# Minibinder variants against Pleckstrin homology-like domain family A member 2

The target was Pleckstrin homology-like domain family A member 2, from Osteoglossocephalai.

Target sequence: MIMSAAEICQVLKEGELEKRSDNLLQFWKRKTCVLTTDSLNMYADAQKRSKGKELKLQSIKKVDCVERTGKFVYFTIVTTDNKEIDFRCSGEENCWNAVITMALIDYQNRKAIQDFKTRQDNESASPGQEERRMARAP

Starting binder sequence: DLSPPFTNVFIRKDGFYYLYREDLFGNYTLTLRLKEKSGEKEAEQIYRKLKSKPEFKVEFIDLN

Predicted complex (target, then binder):
Amino acid sequence: MIMSAAEICQVLKEGELEKRSDNLLQFWKRKTCVLTTDSLNMYADAQKRSKGKELKLQSIKKVDCVERTGKFVYFTIVTTDNKEIDFRCSGEENCWNAVITMALIDYQNRKAIQDFKTRQDNESASPGQEERRMARAP
Amino acid sequence: DLSPPFTNVFIRKDGFYYLYREDLFGNYTLTLRLKEKSGEKEAEQIYRKLKSKPEFKVEFIDLN
């Protein structure tokens, strides 16, 4: 198979990140996290023995309200269906929020290029339509 | 010379930093919001990384 380098998942950061629990007690829980070019994967333990929870970059709308308070940097990932996931990190001077933001931007750029290429290929299956997309305005 | 398909617009306004993605049609999508008082280092770090990538177009606008 001939795949572009953009389709190969690469690890961008691996380490510990605390996630606020989804239950009513809302405790901070330490997760072993692996950020790739496609997803943030969250594991309950460093050995990744249990199945991790995957948060696709495709499903992320924004990183919101980054704030440093005390020993922690706090941020919220907002998903495309408007769910909010609260994180905090320590000891790494804001690295997680910056790396996640950069990965999101890079993903969005690559996705837009891919979508543009896909649209061109589909319009080639309709030869009389490939340039009509640009001339639809009267 | 139309790569990338986005312009990353970094705006400082009213106690926040905002990072927008502007597409080729002029539509803006917010991807990051940082509190200015505690997020200046993060904002600078993100801006520098974006500027260092030749495939990204980045603008900075200070509206304060």

Nothing was measured at the bench; all structures and effects on binding are a model's predictions.

1. Applying E42→A and L50→W to the starting binder lowered predicted binding. Both positions lay on the binder's helix, where E42 had formed a salt bridge with target R68 and L50 had rested against target M102 and I105. The candidate could not be placed reliably on the target. Alanine cannot keep a salt bridge, and tryptophan may have crowded the leucine's site, so either edit could have been responsible. The starting binder remained the working design.

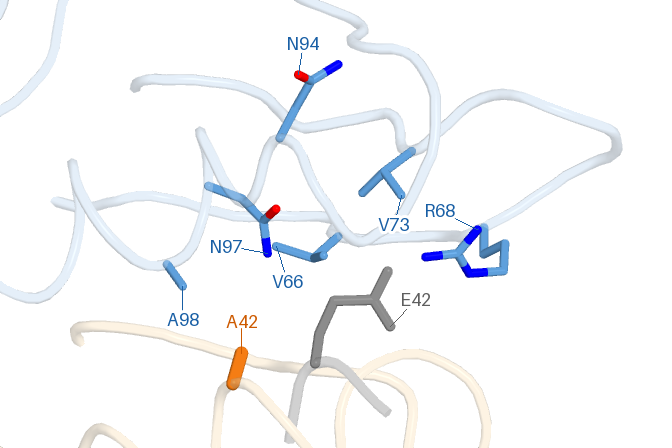
E42→A near target R68, N97 and A98, with the old side chain gray, the new one orange and target residues blue. Each close-up shows one of several predicted models, with close polar atoms joined by dashes; the discussion ignores those that don't recur across predictions.

2. The G39→F, K49→Y candidate looked like a better binder than the working design in the prediction. On the binder's helix, G39 had made no lasting contact, whereas phenylalanine lay against target C65, V66, E67 and V73. Y49 kept the lysine's contact with target M102. Covering a largely nonpolar patch with a ring seemed the likeliest benefit, though the edits were not tested separately. Both were carried forward.

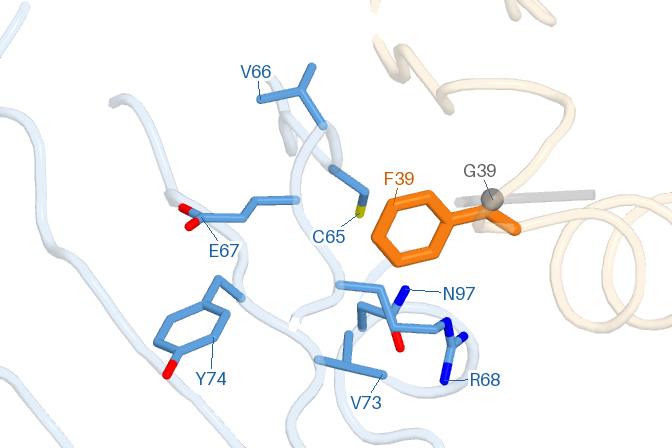
G39→F beside target C65, V66, E67 and V73.

3. With F39→G and Q45→E, the binder was predicted to engage the target less strongly than the working design did. Glycine gave up the ring's packing, and E45 on the same helix only grazed target C95, A98 and M102, where glutamine had sat against M102. This supported a role for F39, although the new charge at binder position 45 may also have cost something.

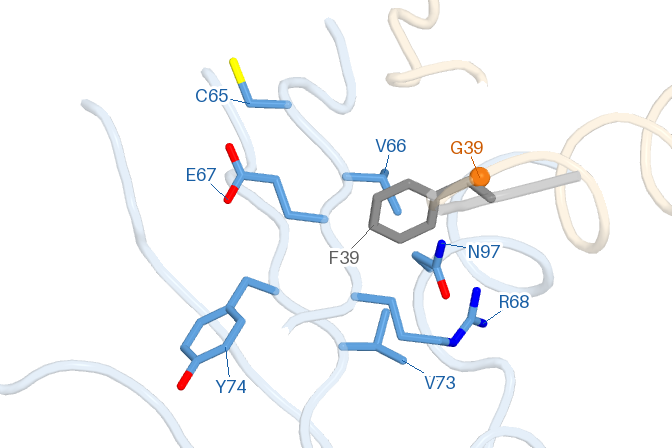
F39→G with target C65, V66, E67 and V73.

4. Introducing L2→F and R33→Y sent predicted binding sharply down. Binder L2, in the opening loop, had touched target F116 and Q120. R33, on the binder's third strand, had made backbone hydrogen bonds to target V63 and C65 and a salt bridge to D64. Tyrosine could not supply that charge, a plausible cost, but no dependable bound arrangement emerged to check it against.

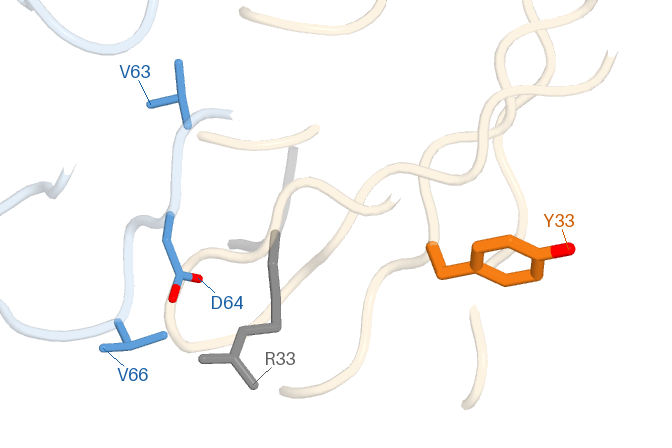
R33→Y laid onto the earlier design's pose, near target V63, D64 and V66.

5. The L19→E, F39→L candidate was modelled as a far worse binder than the working design, and its position on the target was uncertain. L19, on the binder's second strand, had contacted target I105. A carboxylate would probably be poorly accommodated beside that hydrocarbon, while leucine at binder position 39 offered less surface than the ring it replaced.

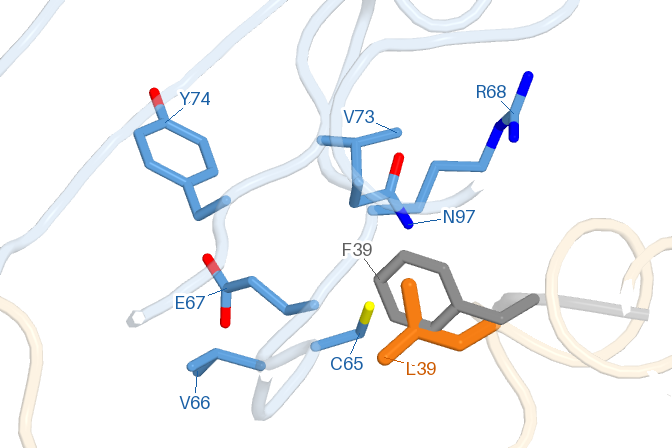
F39→L near target C65, V66, E67 and V73.

6. The R33→L, K35→Y candidate bound less strongly than the working design in the model. Both third-strand residues lost their backbone hydrogen bonds and only brushed target C65, and the salt bridge to target D64 disappeared. Binder T31 also let go of target V63. The strand pairing appeared to have loosened, and new contacts from binder F25 to target F116 and R119 did not make up for it.

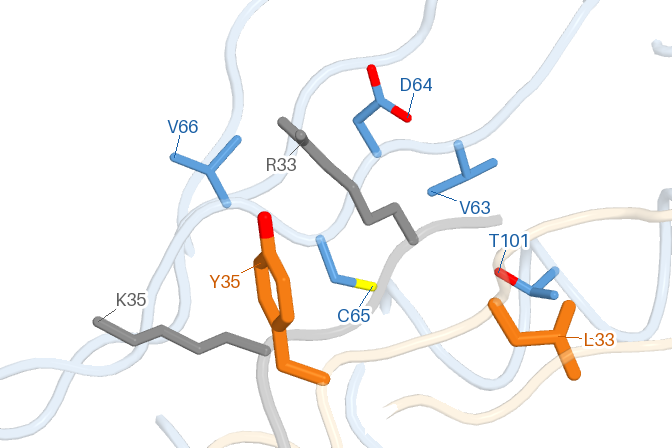
R33→L and K35→Y alongside target V63, D64, C65 and V66.

7. When F39→R and F56→L were applied, computed binding fell. Arginine replaced the ring's packing with a positive charge close to target R68, presumably a repulsive pairing. In the loop after the binder's helix, L56 still reached target N109 but lost the phenylalanine's contact with D106. Each edit therefore had a plausible cost.

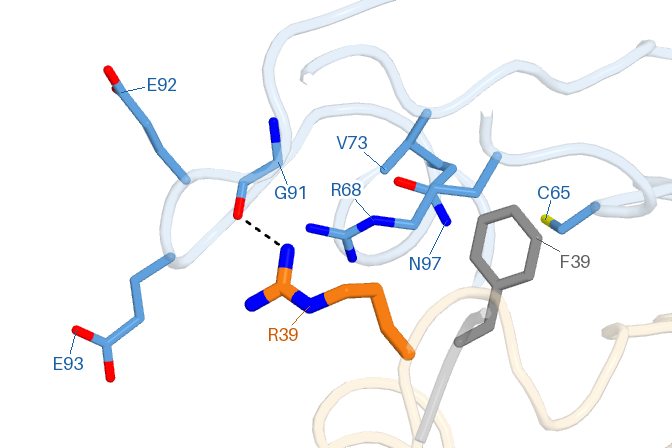
F39→R among target C65, R68, V73 and N97.

8. The L19→W, F39→D candidate looked far worse than the working design in the prediction, which yielded no trustworthy complex. Tryptophan may have been too bulky where binder L19 had met target I105. Aspartate would have offered a short, charged side chain to the patch around target C65 and V73, which seemed better suited to a nonpolar one.

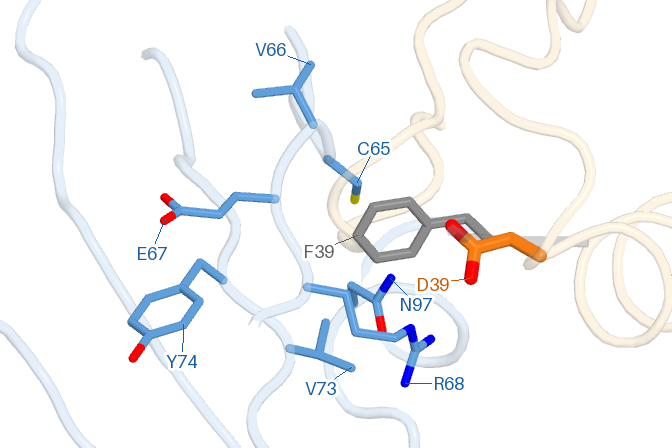
F39→D superimposed on the earlier design's pose, with target C65, V66, E67 and V73.

9. With R33→H and F39→K, predicted engagement was much weaker than for the working design. The model found no convincing placement, leaving only the old contacts to reason from. Histidine, shorter and mostly neutral, was unlikely to preserve the salt bridge to target D64, and lysine would have traded aromatic packing for a positive charge near target R68.

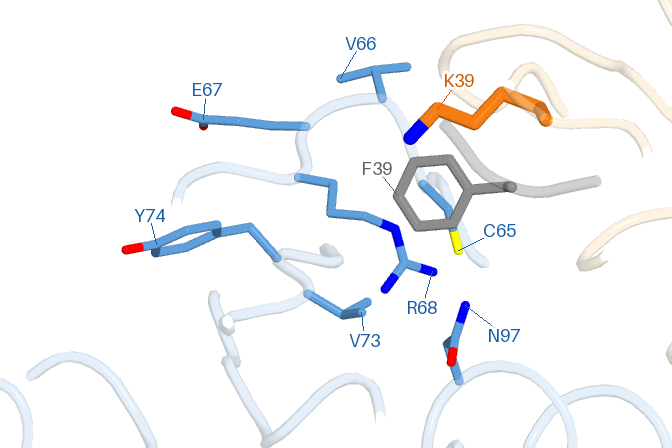
F39→K laid onto the earlier design's pose, near target C65, R68 and V73.

10. Making the edits F39→W and K41→R reduced predicted binding. W39 hydrogen-bonded to the backbone of target C65 and lay against C65, V73 and N97, but no longer against V66 and E67. Binder position 41, also on the helix, stayed peripheral, skimming target E93 instead of E92. The larger ring seemed to fit the patch less well despite its hydrogen bond.

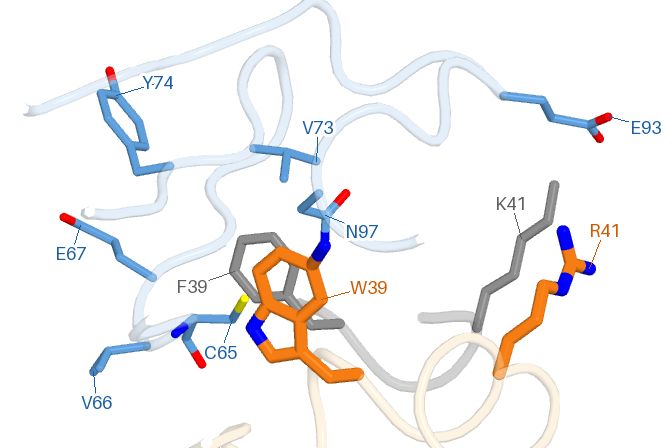
F39→W and K41→R with target C65, V73, E93 and N97.

11. The E22→R, F56→Y candidate came out as a better predicted binder than the working design. Y56 retained the packing against target N109 and now hydrogen-bonded to target D106, a natural partner for a phenolic hydroxyl. Binder Y49 also settled against D106. Position 22, on the binder's second strand, had no persistent target contact before or after, so the tyrosine offered the clearer explanation, though an indirect effect of the charge reversal remained possible. Both edits joined the working design.

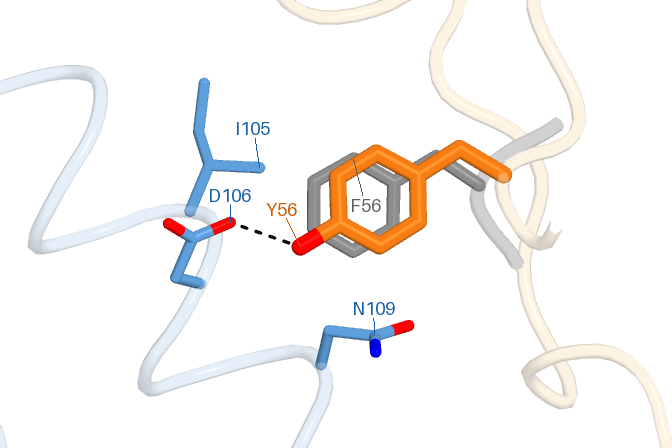
F56→Y beside target I105, D106 and N109.

12. The K35→Y, F39→R candidate was expected to hold the target less tightly than the working design. Y35 preserved the backbone hydrogen bond to target C65 and touched V66 and E67, but R39 made only glancing contact with target R68. Binder S38 and E42 both lost their polar links to R68, suggesting that arginine at position 39 disturbed its neighbours as well as sacrificing the ring's packing.

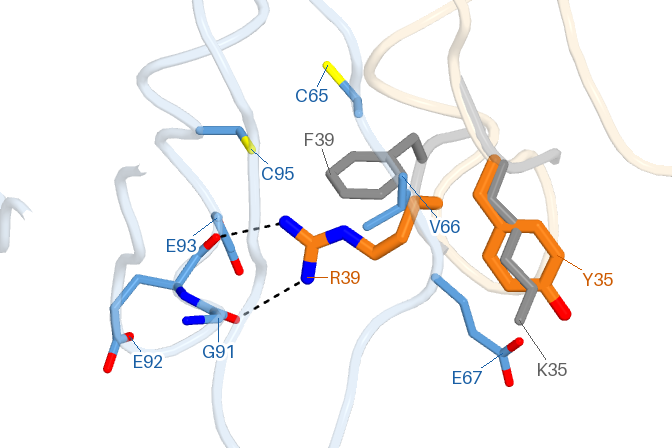
F39→R and K35→Y near target C65, V66, E67 and E92, with the old binder laid onto the new pose.

13. With L24→V and L30→I applied, predicted binding stayed about level. Binder L24, in a loop, had scarcely reached target F116, so valine had little to lose. On the third strand, I30 leaned on target K62 just as leucine had. These conservative edits appeared to be tolerated, but neither was kept.

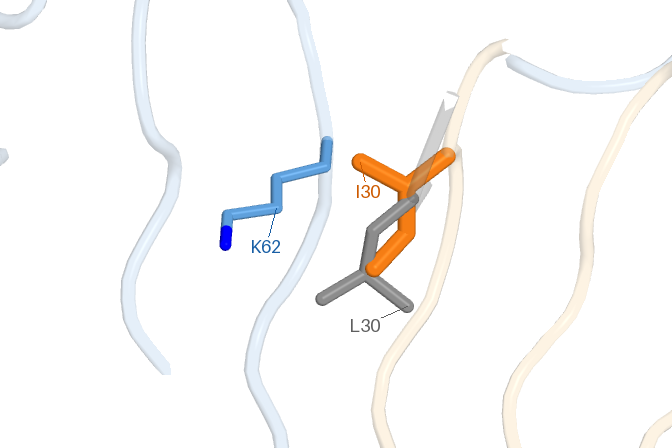
L30→I next to target K62.

14. The S38→N, F39→W candidate looked like a much poorer binder than the working design in the model. N38, on the binder's helix, kept its backbone hydrogen bond to target R68. Tryptophan again exchanged target V66 and E67 for N97, and binder I46 lost contact with target A98. The repeated shift suggested an oversized ring, though the contacts did not explain why this loss was so large.

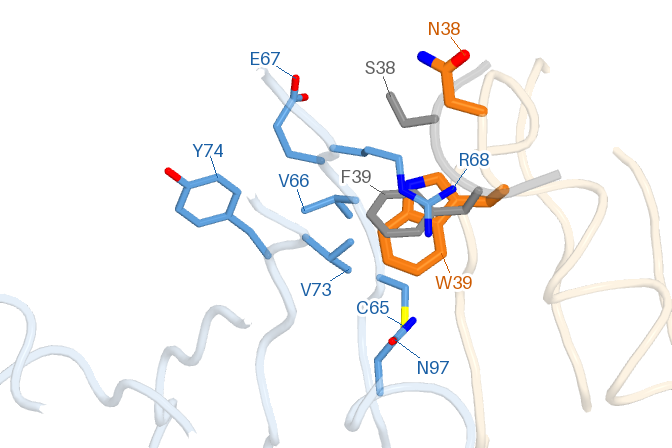
F39→W and S38→N with target C65, R68, V73 and N97.

15. Carrying R33→H and E42→W, the binder was computed to engage far less strongly than the working design. H33 maintained the strand's backbone hydrogen bonds but lost the salt bridge to target D64. W42 gave up the bridge to target R68 and lay against C65, N97, A98 and T101, while binder I46 lost its hold on A98 and T101. The new packing apparently displaced existing packing and could not repay the missing charge pairs.

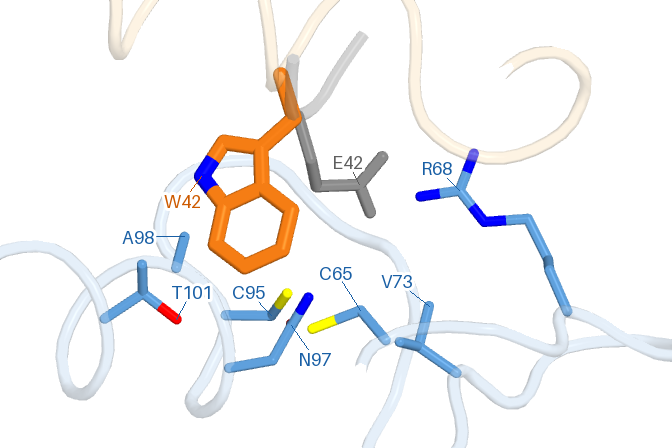
E42→W among target C65, R68, N97, A98 and T101.

16. Applying L32→R and Y49→L caused a large drop in predicted binding. On the third strand, R32 still touched target V63 and T101 and added hydrogen bonds to T101 and the backbone of N97. These may not have repaid the cost of confining a large, charged group there. Binder L49 kept contact with target M102 but lost the tyrosine's packing and hydrogen bond with D106, another possible cause.

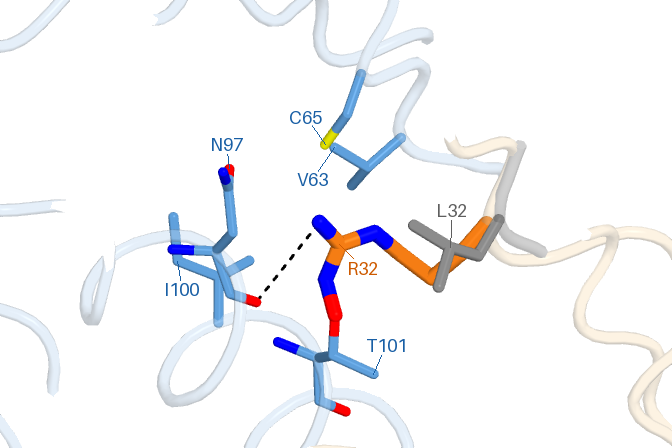
L32→R near target V63, N97 and T101.

17. The R33→Y, F39→V candidate was predicted to be a far weaker binder than the working design. Y33 kept the backbone pairing without the salt bridge to target D64. V39 touched target V66, E67 and R68 but not C65 or V73. Binder K35 also lost its backbone bond to target C65, and binder E36 came close to the like-charged target E67, so several penalties probably added up.

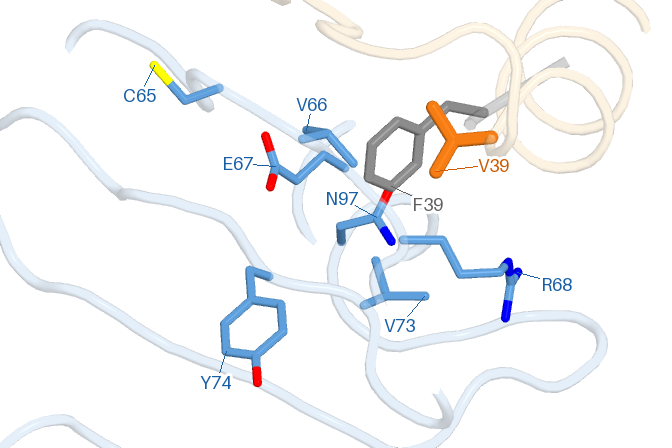
F39→V beside target C65, V66, E67, R68 and V73.

18. The P4→T, L32→A candidate engaged the target far more strongly than the working design in the prediction. In the opening loop, T4 lost the proline's faint contact with target N109. A32 only grazed target K62, V63 and T101, whereas leucine had packed against V63 and T101. Elsewhere, binder N8 gained a hydrogen bond to target N109, and binder F6 and R21 gained packing against target I113 and Q108, respectively, although L19 left target I105. A smaller side chain or a freer loop may have let the binder seat better, but the contacts did not account for so large a gain. Both edits were carried forward.

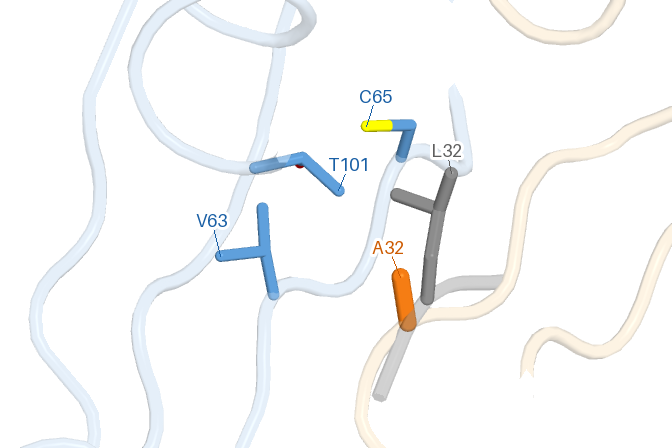
L32→A with target V63, C65 and T101.

19. Adding D23→E and K35→T left predicted binding essentially unchanged. Binder position 23, on the second strand, had no stable target contact in either form. T35 preserved the backbone bond to target C65 and the packing against V66, adding a hydrogen bond to the V66 backbone. This position seemed to work mainly through its main chain, and the working design was left as it was.

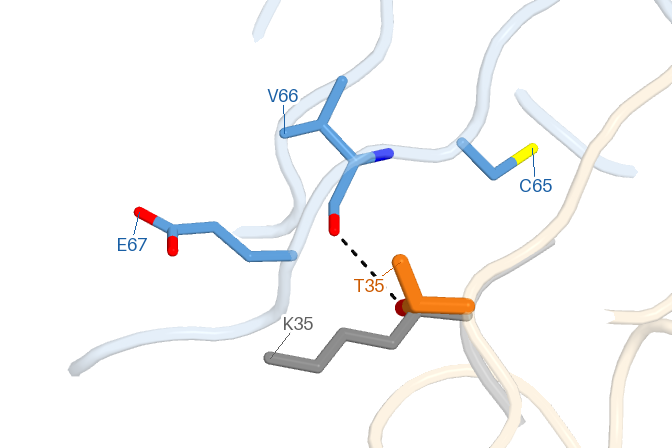
K35→T alongside target C65, V66 and E67.

The best design overall was candidate 18, predicted to bind far better than the start and carrying P4→T, E22→R, L32→A, G39→F, K49→Y and F56→Y.

Final binder sequence: DLSTPFTNVFIRKDGFYYLYRRDLFGNYTLTARLKEKSFEKEAEQIYRYLKSKPEYKVEFIDLN

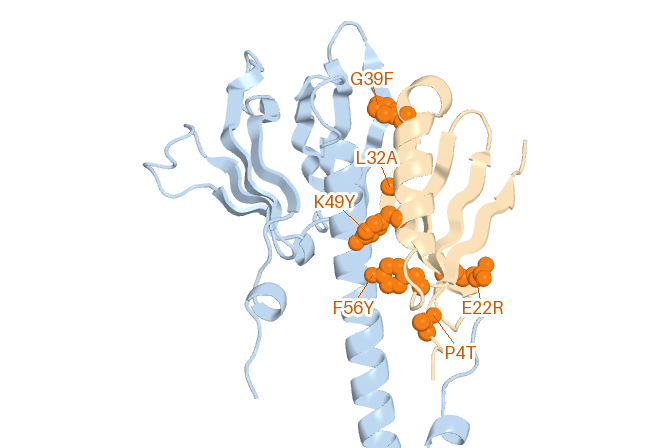
The final complex, with the target pale blue, the binder pale orange and side chains that differ from the start as orange spheres.

The predictions favored a binder that paired a strand with the target's strand and packed against the neighbouring target helix. Binder T31, R33 and K35 supplied backbone hydrogen bonds to target V63 and C65, flanked by salt bridges from binder R33 to target D64 and from binder E42 to target R68. At binder position 39, they favored phenylalanine over the patch formed by target C65 to R68 and V73. Along the target helix, the preferred design placed nonpolar I46 and L50 against target T101, M102 and I105, and tyrosines at 49 and 56 within hydrogen-bonding reach of target D106. Farther along, binder N8 and R21 hydrogen-bonded to target N109 and Q108, while binder P5 and F6 covered target A112, I113 and F116.

The predictions also favored the candidate with a small residue at binder position 32, and tolerated the edits at 23, 24 and 30, as well as threonine at 35. They disfavored candidates that gave up either salt bridge, put charge or extra bulk at 19 or 32, or replaced F39 with something smaller, larger or charged. Because every candidate combined two edits, these preferences for individual positions remain inferences, best supported for keeping F39 and R33.